# Nanobody substitutions against Mycoplasma 30S ribosomal protein S9

Target, Mycoplasma 30S ribosomal protein S9: MTEIRSYSKRKKSRVNVVLTPFSGTEGLEHKMEIYVGNHENRRTITPIDYFNDEYLVPTLFSPFSYLPANHLGQKYLIKAFVKGGGLSSQAKALTLAIARALLKYYPEMKVSLRKANLLTQDSRVKERKKIGKYKARRSPQFTKR

Starting nanobody, numbered sequentially along the chain: EVQLVESGGGLVQPGGSLRLSCAASGFTFYILFMGWFRQAPGQEREFVALIRVIDGSIDYSDSARGRFTISRDNAKNTVYLQMNSLKPEDTGVYFCAALMLGRDPSGSLSAYWGQGTQVTVSS

Folding the sequences together gives this model.
């Protein structure tokens, strides 16, 4: 299968992803390799060692929660080239790049990924429900019958 | 080690109901989703329903939509499938499935399957 490349940015962070799916149904293991540094000093680091945040690392894989059910057994190697910005913005850019790469293989994921806000490059958009949220509660409710 | 244990299968008449449950045990780093697949003899395993952990969103197959309801008990890592209005074509082995992120440093994703529970809808 052909590798897919994707790119994303967030604030000062720049992330390139190379996603390589390959055949396999048993012993499925996806692996992510983080590459940091310039061309001359590039290092390979695991996601846990690089981000040092056990709660952040699972979010990088959230796009995989939306795989079509008939592709559940597919294996992937994810090479992530990260630079610039802080770890949080790099993680968000990386998640977006992974979602974009998966979408290239599985166009049917578009609706699901969009509903999950995993295709939005401009992730600084404030949550509208939080802003001016008092508008939303005009329905009389509950204890009044 | 990770285990998925299904229960609730059985023999039921057309139009009847069954409730399947699947408990995940063993230690993993994070569950991405849990769901149900089924397989009739001589056929490929087909999707029935799944629920995602990160946002609670749910997908159903066309044959399940409107008749089956998936739900999850977050505190117990247990997923349920309420199957109503059962038809003979719903007969098969129902497998619990989960996609989980391992605790290894590279973040391995693995699919886990239960042993399956038999559902038979027969008049």
């Amino acid at each position: 299968m052909t590798e897919i490349r994707s790119y994303s940015k967030r604030k000062k962070s720049r992330v390139n992803v190379v996603l390589t799916p390959f055949s396999g149904t048993e012993g499925l293991e996806h692996k992510m390799e983080i590459y940091v540094g310039n061309h001359e000093n590039r290092r390979t680091i695991t996601p846990i060692d690089y981000f040092n945040d056990e709660y952040l690392v699972p979010t990088l894989f959230s796009p995989f929660s939306y795989l079509p059910a008939n592709h559940l057994g597919q294996k992937y190697l994810i090479k992530a080239f990260v630079k610039g910005g802080g770890l949080s913005s790099q993680a968000k850019a990386l998640t977006l790049a992974i979602a974009r790469a998966l979408l290239k293989y599985y166009p049917e994921m578009k609706v699901s990924l969009r509903k999950a806000n995993l295709l939005t490059q401009d992730s600084r958009v404030k949550e509208r429900k939080k802003i001016g949220k008092y508008k939303a509660r005009r329905s009389p409710q509950f204890t009044k019958r | 080690e990770v285990q998925l244990v299904e229960s609730g299968g059985g023999l039921v008449q057309p139009g009847g109901s069954l409730r399947l449950s699947c408990a995940a045990s063993g230690f993993t780093f994070y569950i991405l989703f849990m769901g149900w697949f089924r397989q009739a003899p001589g056929q490929e395993r087909e999707f029935v329903a799944l629920i995602r952990v990160i946002d609670g969103s749910i997908d159903y197959s066309d044959s399940a939509r409107g008749r089956f309801t998936i739900s999850r008990d977050n505190a117990k890592n247990t997923v349920y499938l309420q199957m109503n209005s059962l038809k003979p074509e719903d007969t098969g082995v129902y497998f619990c499935a989960a996609l989980m992120l391992g605790r290894d440093p590279s973040g391995s994703l693995s699919a886990y399957w239960g042993q399956g529970t038999q559902v038979t809808v027969s008049s």

All structures and binding effects described here are model predictions, not experimental findings.

## A111L

A111, in the binder's CDR3, lay against target L72. The model said A111L strengthened the interface, and this mutant became the running best. Leucine kept the contact and probably covered the hydrophobic L72 more fully than alanine could, although binder F37 lost touch with target A69.

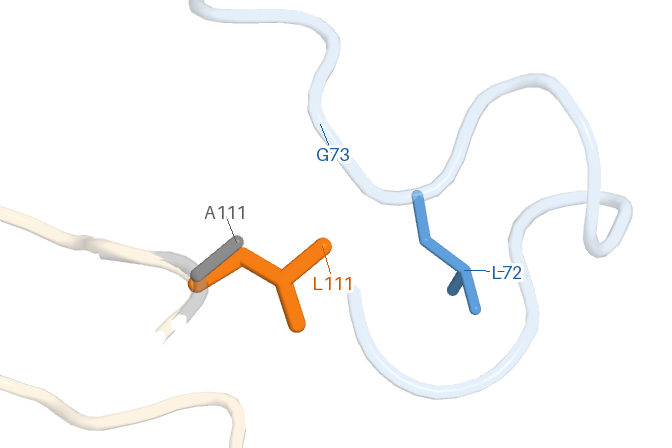
A111L, with the old side chain in gray, the new one in orange, and target L72 and G73 in blue. Dashes in these pictures mark polar contacts in a single prediction; the discussion ignores those that don't recur across predictions.

## Y30T + R52E

Y30 in CDR1 rested on target P58, while R52 in CDR2 hydrogen-bonded to target S65 and touched Y66. In the prediction, the pair appeared to compromise binding severely, and it was dropped. The mutant could not be placed reliably on the target. Losing an aromatic ring and a long hydrogen-bond donor could both have mattered, but their effects were not separated.

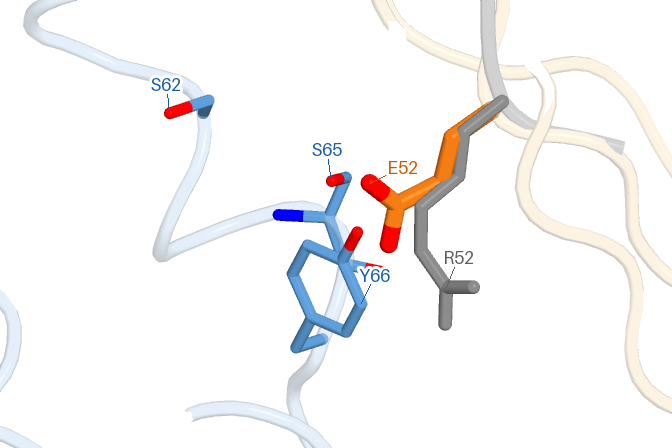
R52E near target S62, S65 and Y66, with the mutant laid onto the earlier design's pose.

## S57Y

S57 in CDR2 hydrogen-bonded to target Y66. With S57Y, the binder ended up with far worse predicted binding, so serine stayed. Tyrosine found no lasting contact, and binder R52 lost its bond to the target S65 backbone. The bulky ring probably disrupted a polar arrangement that suited a small hydroxyl side chain.

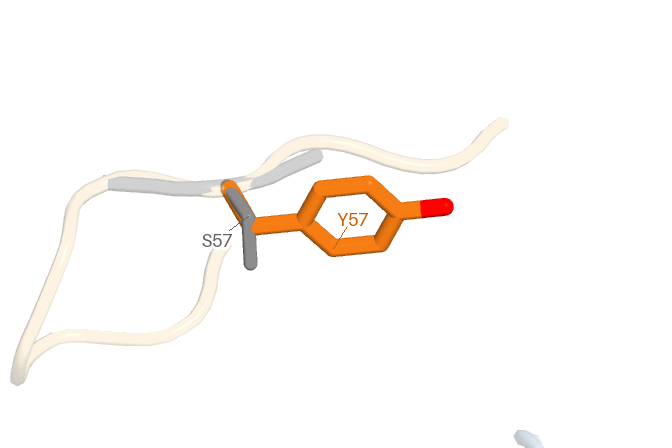
S57Y, with the old binder laid onto the new pose and no target residue close enough to draw.

## I54P

I54 in CDR2 only grazed target P58, T59 and S62. The I54P mutant was predicted to bind worse and was set aside. Proline made no consistent contact, perhaps because it offered less reach and constrained the loop's backbone.

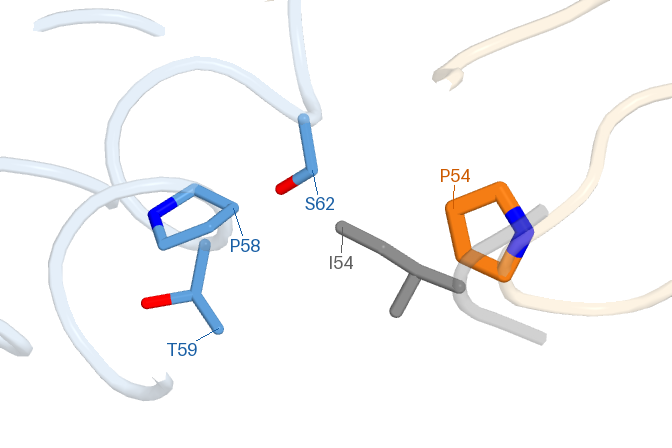
I54P beside target P58, T59 and S62.

## L109W

L109 in CDR3 sat against target F61 and F64. L109W was expected to leave the binder holding about as tightly, and leucine was retained. Tryptophan kept both contacts, reached target K31 and I78, and hydrogen-bonded to H30, while binder P105 slipped off target T46. The site apparently had room for a larger residue without rewarding it.

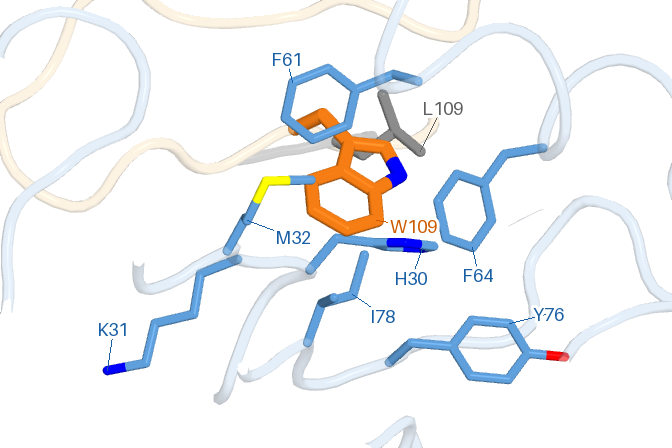
L109W among target H30, K31, F61, F64 and I78.

## D55N + L111R

D55 in CDR2 hydrogen-bonded to target Y66, and L111 in CDR3 touched target L72. The model said the pair weakened the interface, and neither substitution was kept. Both new residues preserved those contacts, but binder F29 left target E54 and P58, and binder P105 lost a backbone hydrogen bond to target T46. A charge beside hydrophobic L72 may have been costly, though D55N could share the blame.

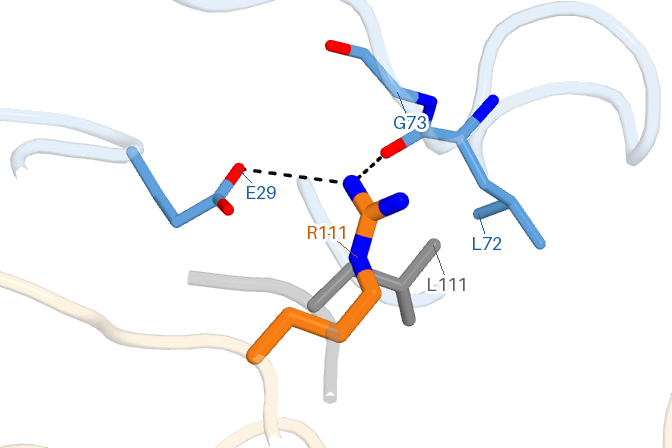
L111R near target E29, L72 and G73.

## L99V

L99 in CDR3 leaned on target F64. By the calculation, L99V appeared to compromise binding heavily, so leucine stayed. Valine had no stable partner, binder P105 left target T46, and binder S106 lost its backbone pairing with target M32. The shorter, beta-branched side chain probably fell short of F64 and unsettled the rest of the loop.

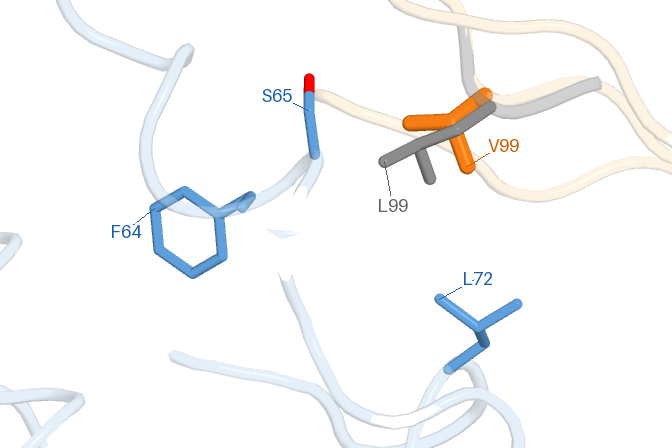
L99V near target F64, S65 and L72.

## L101Y

L101 in CDR3 bridged target P58 and F61. With L101Y, the binder ended up binding worse in the model, and the substitution was dropped. Tyrosine kept F61 but traded P58 for target V57. Binder F29 also lost target E54 and P58, and binder P105 lost target T46, suggesting that the ring displaced its neighbours.

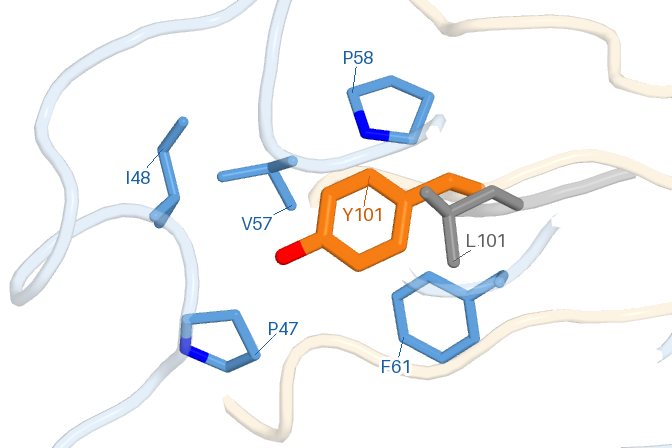
L101Y beside target V57, P58 and F61.

## S108R

S108 in CDR3 had no regular partner on the target. The S108R mutant was predicted to bind about equally and was not carried forward. Arginine reached target E29 but formed no salt bridge, so the opposite charges probably contributed little.

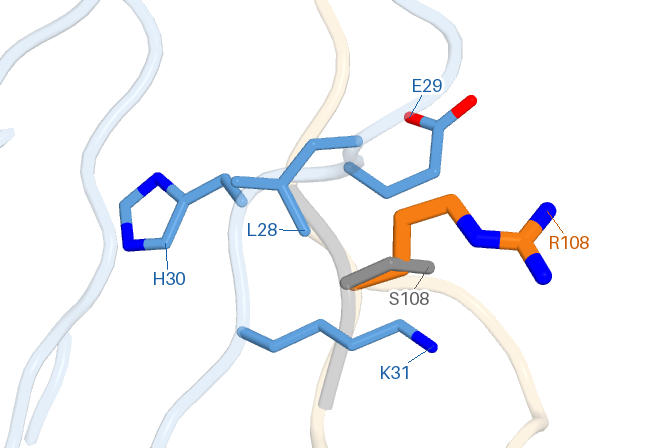
S108R beside target L28, E29, H30 and K31.

## F33L

F33 in CDR1 lay against target S65 and L72. F33L was expected to leave the binder holding more tightly, and it joined A111L in the running best. Leucine kept L72, binder F37 regained target A69, and binder L111 reached target G73. A smaller hydrophobic side chain may have let these neighbours settle closer.

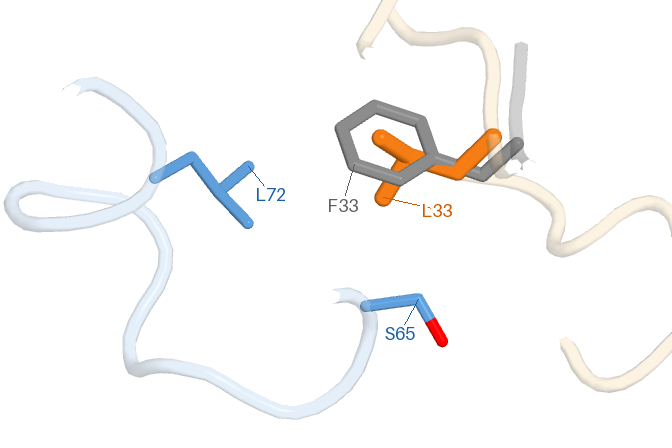
F33L beside target S65 and L72.

## S106T

S106 in CDR3 made a backbone-to-backbone hydrogen bond with target M32. The model said S106T left the interface about as strong, and serine stayed. Threonine kept the bond and touched target K31, while binder L109 gained a backbone bond with target H30. A contact made through the main chain probably depended little on the side chain.

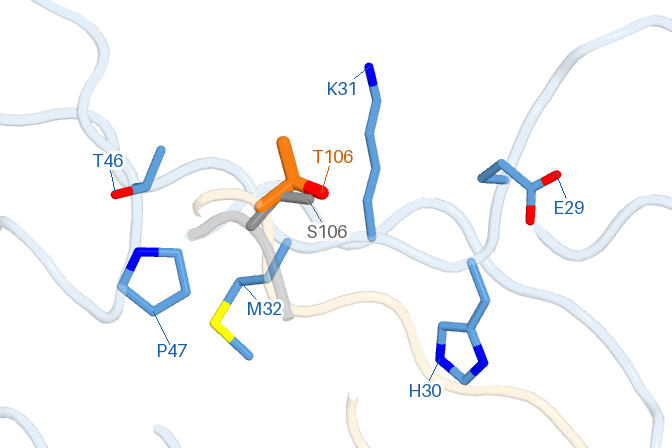
S106T near target H30, K31 and M32.

## S106Y

The same CDR3 serine, paired with the target M32 backbone, was next replaced by tyrosine. In the prediction, S106Y appeared neutral, and it was not kept. The pairing survived and the ring met target K31 and T46, but binder S57 lost its bond to target Y66. Position 106 again seemed tolerant of added bulk.

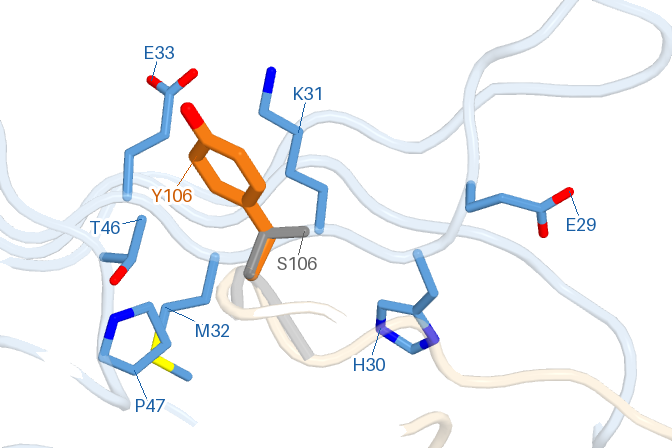
S106Y near target K31, M32 and T46.

## L32Y + S106Y

L32 in CDR1 touched target F61, and binder S106 paired with target M32. With both changed to tyrosine, predicted binding ended up about as before, and the running best stood. Binder Y32 hydrogen-bonded to the target P58 backbone and touched F61 and S62, while binder Y106 repeated its earlier contacts. Binder L99 gained target S65, but binder S57 again lost target Y66. The contacts did not explain the lack of benefit.

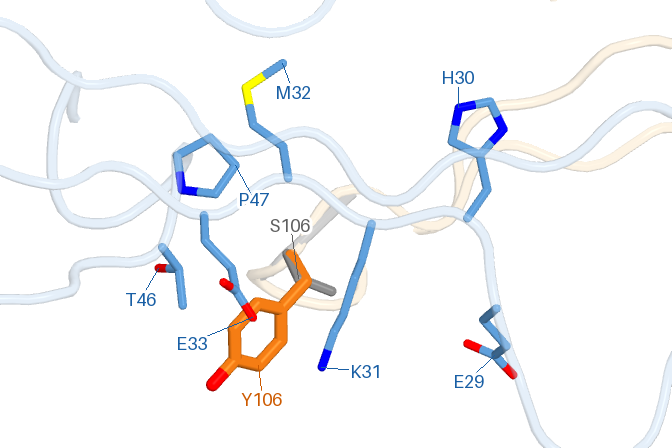
S106Y in the double mutant, near target K31, M32 and T46.

## L111Y

L111 in CDR3 now covered target L72 and G73. The L111Y mutant was predicted to bind worse, so leucine stayed. Tyrosine touched L72 and hydrogen-bonded to its backbone but gave up G73. Binder F37 and S108 gained target L72 and E29, respectively, while binder L33 and P105 lost target L72 and T46. Accommodating the hydroxyl may have cost more in packing than the new bonds returned.

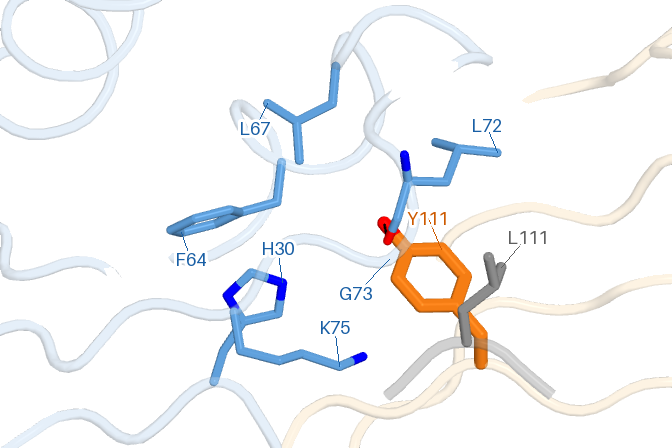
L111Y among target H30, F64, L72 and G73.

## R52W

R52 in CDR2 hydrogen-bonded to the target S65 backbone and lay along S65 and Y66. R52W was expected to leave the binder holding far less tightly, and it was discarded. No dependable bound arrangement emerged. As glutamate had also fared badly here, albeit alongside Y30T, arginine's reach and hydrogen bonding were probably hard to replace.

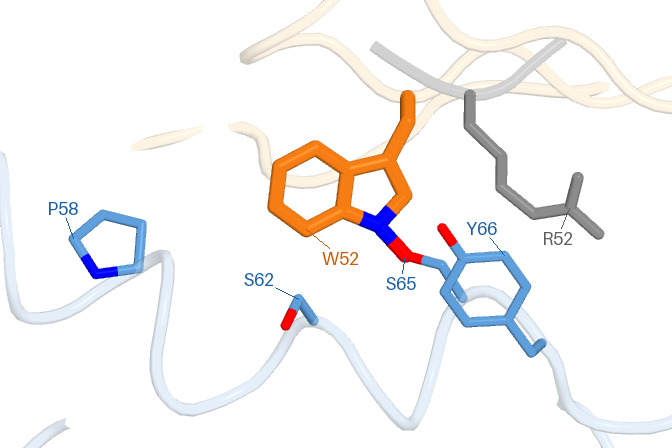
R52W near target P58, S62, S65 and Y66.

## I54L + M100I

I54 in CDR2 touched target S62, while M100 in CDR3 made no persistent contact. The model said the pair strengthened the interface, and both entered the running best. Leucine spread across target P58, T59 and S62, whereas binder I100 remained without a partner. Binder L32 and L99 picked up target P58 and F64, respectively. Leucine's branching plausibly fitted the helix better, but an indirect contribution from M100I could not be excluded.

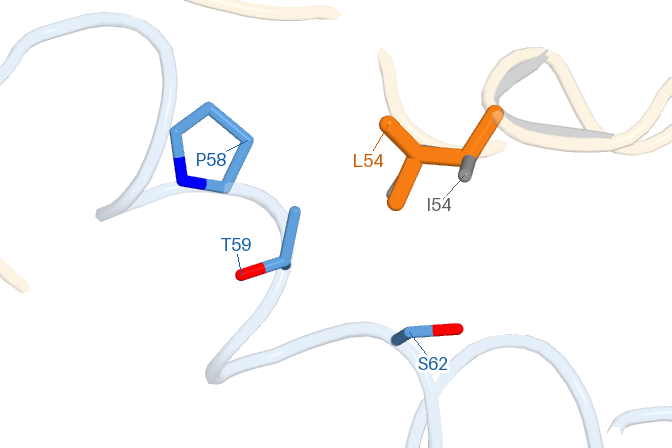
I54L beside target P58, T59 and S62, with the old binder laid onto the new pose.

## L111F

L111 in CDR3 still rested on target L72 and G73. By the calculation, L111F appeared neutral, and leucine was retained. Phenylalanine kept both contacts, and binder L99 gained target S65. This suggested that tyrosine's difficulty lay in its hydroxyl more than its ring, although the two were tried in different backgrounds.

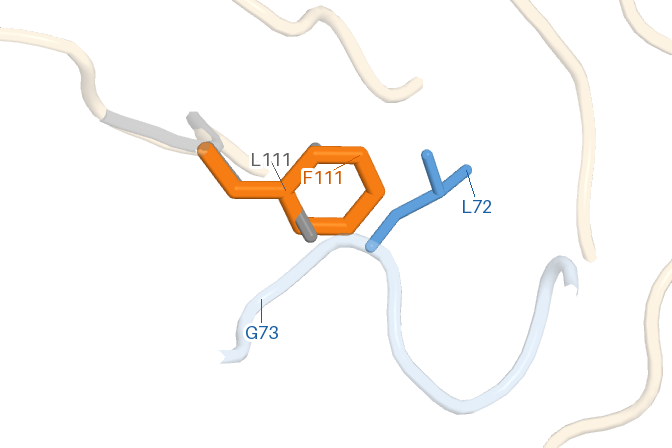
L111F beside target L72 and G73.

## F33L + I54L + M100I + A111L

The overall best design carried these four substitutions. It was predicted to bind far better than the start, with a confidently modelled interface.

Final nanobody: EVQLVESGGGLVQPGGSLRLSCAASGFTFYILLMGWFRQAPGQEREFVALIRVLDGSIDYSDSARGRFTISRDNAKNTVYLQMNSLKPEDTGVYFCAALILGRDPSGSLSLYWGQGTQVTVSS

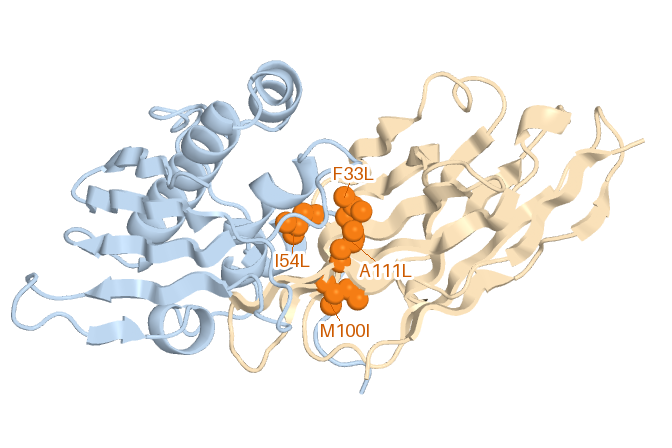
The final complex, with the target in pale blue, the binder in pale orange, and side chains that differ from the start as orange spheres.

## What the predictions favored

The predictions favored hydrophobic coverage of the target's helical face from P58 to S65, supplied by binder F29, Y30, L32, L54, L99, L101 and L109. Binder L33, F37, F47 and L111 extended it onto the target loop bearing A69, L72 and G73. Leucine was the recurring fit, preferred to phenylalanine at binder position 33, valine at 99, tyrosine at 101 and alanine at 111. Tryptophan at 109 and phenylalanine at 111 merely matched it.

Polar contacts bordered this patch. Binder R52, D55 and S57 hydrogen-bonded to target S65 or Y66, binder R103 formed a salt bridge with target E54, and the CDR3 backbone paired with target H30 and M32, in the final design through L109 and G107. Larger side chains at binder 32, 106 and 108 added contacts without predicted gain.

For the binder, the model favored keeping arginine at 52, a small serine at 57 and leucine's full reach at 99, while avoiding proline at 54, tyrosine at 101 or 111 and, less certainly, a charge at 111.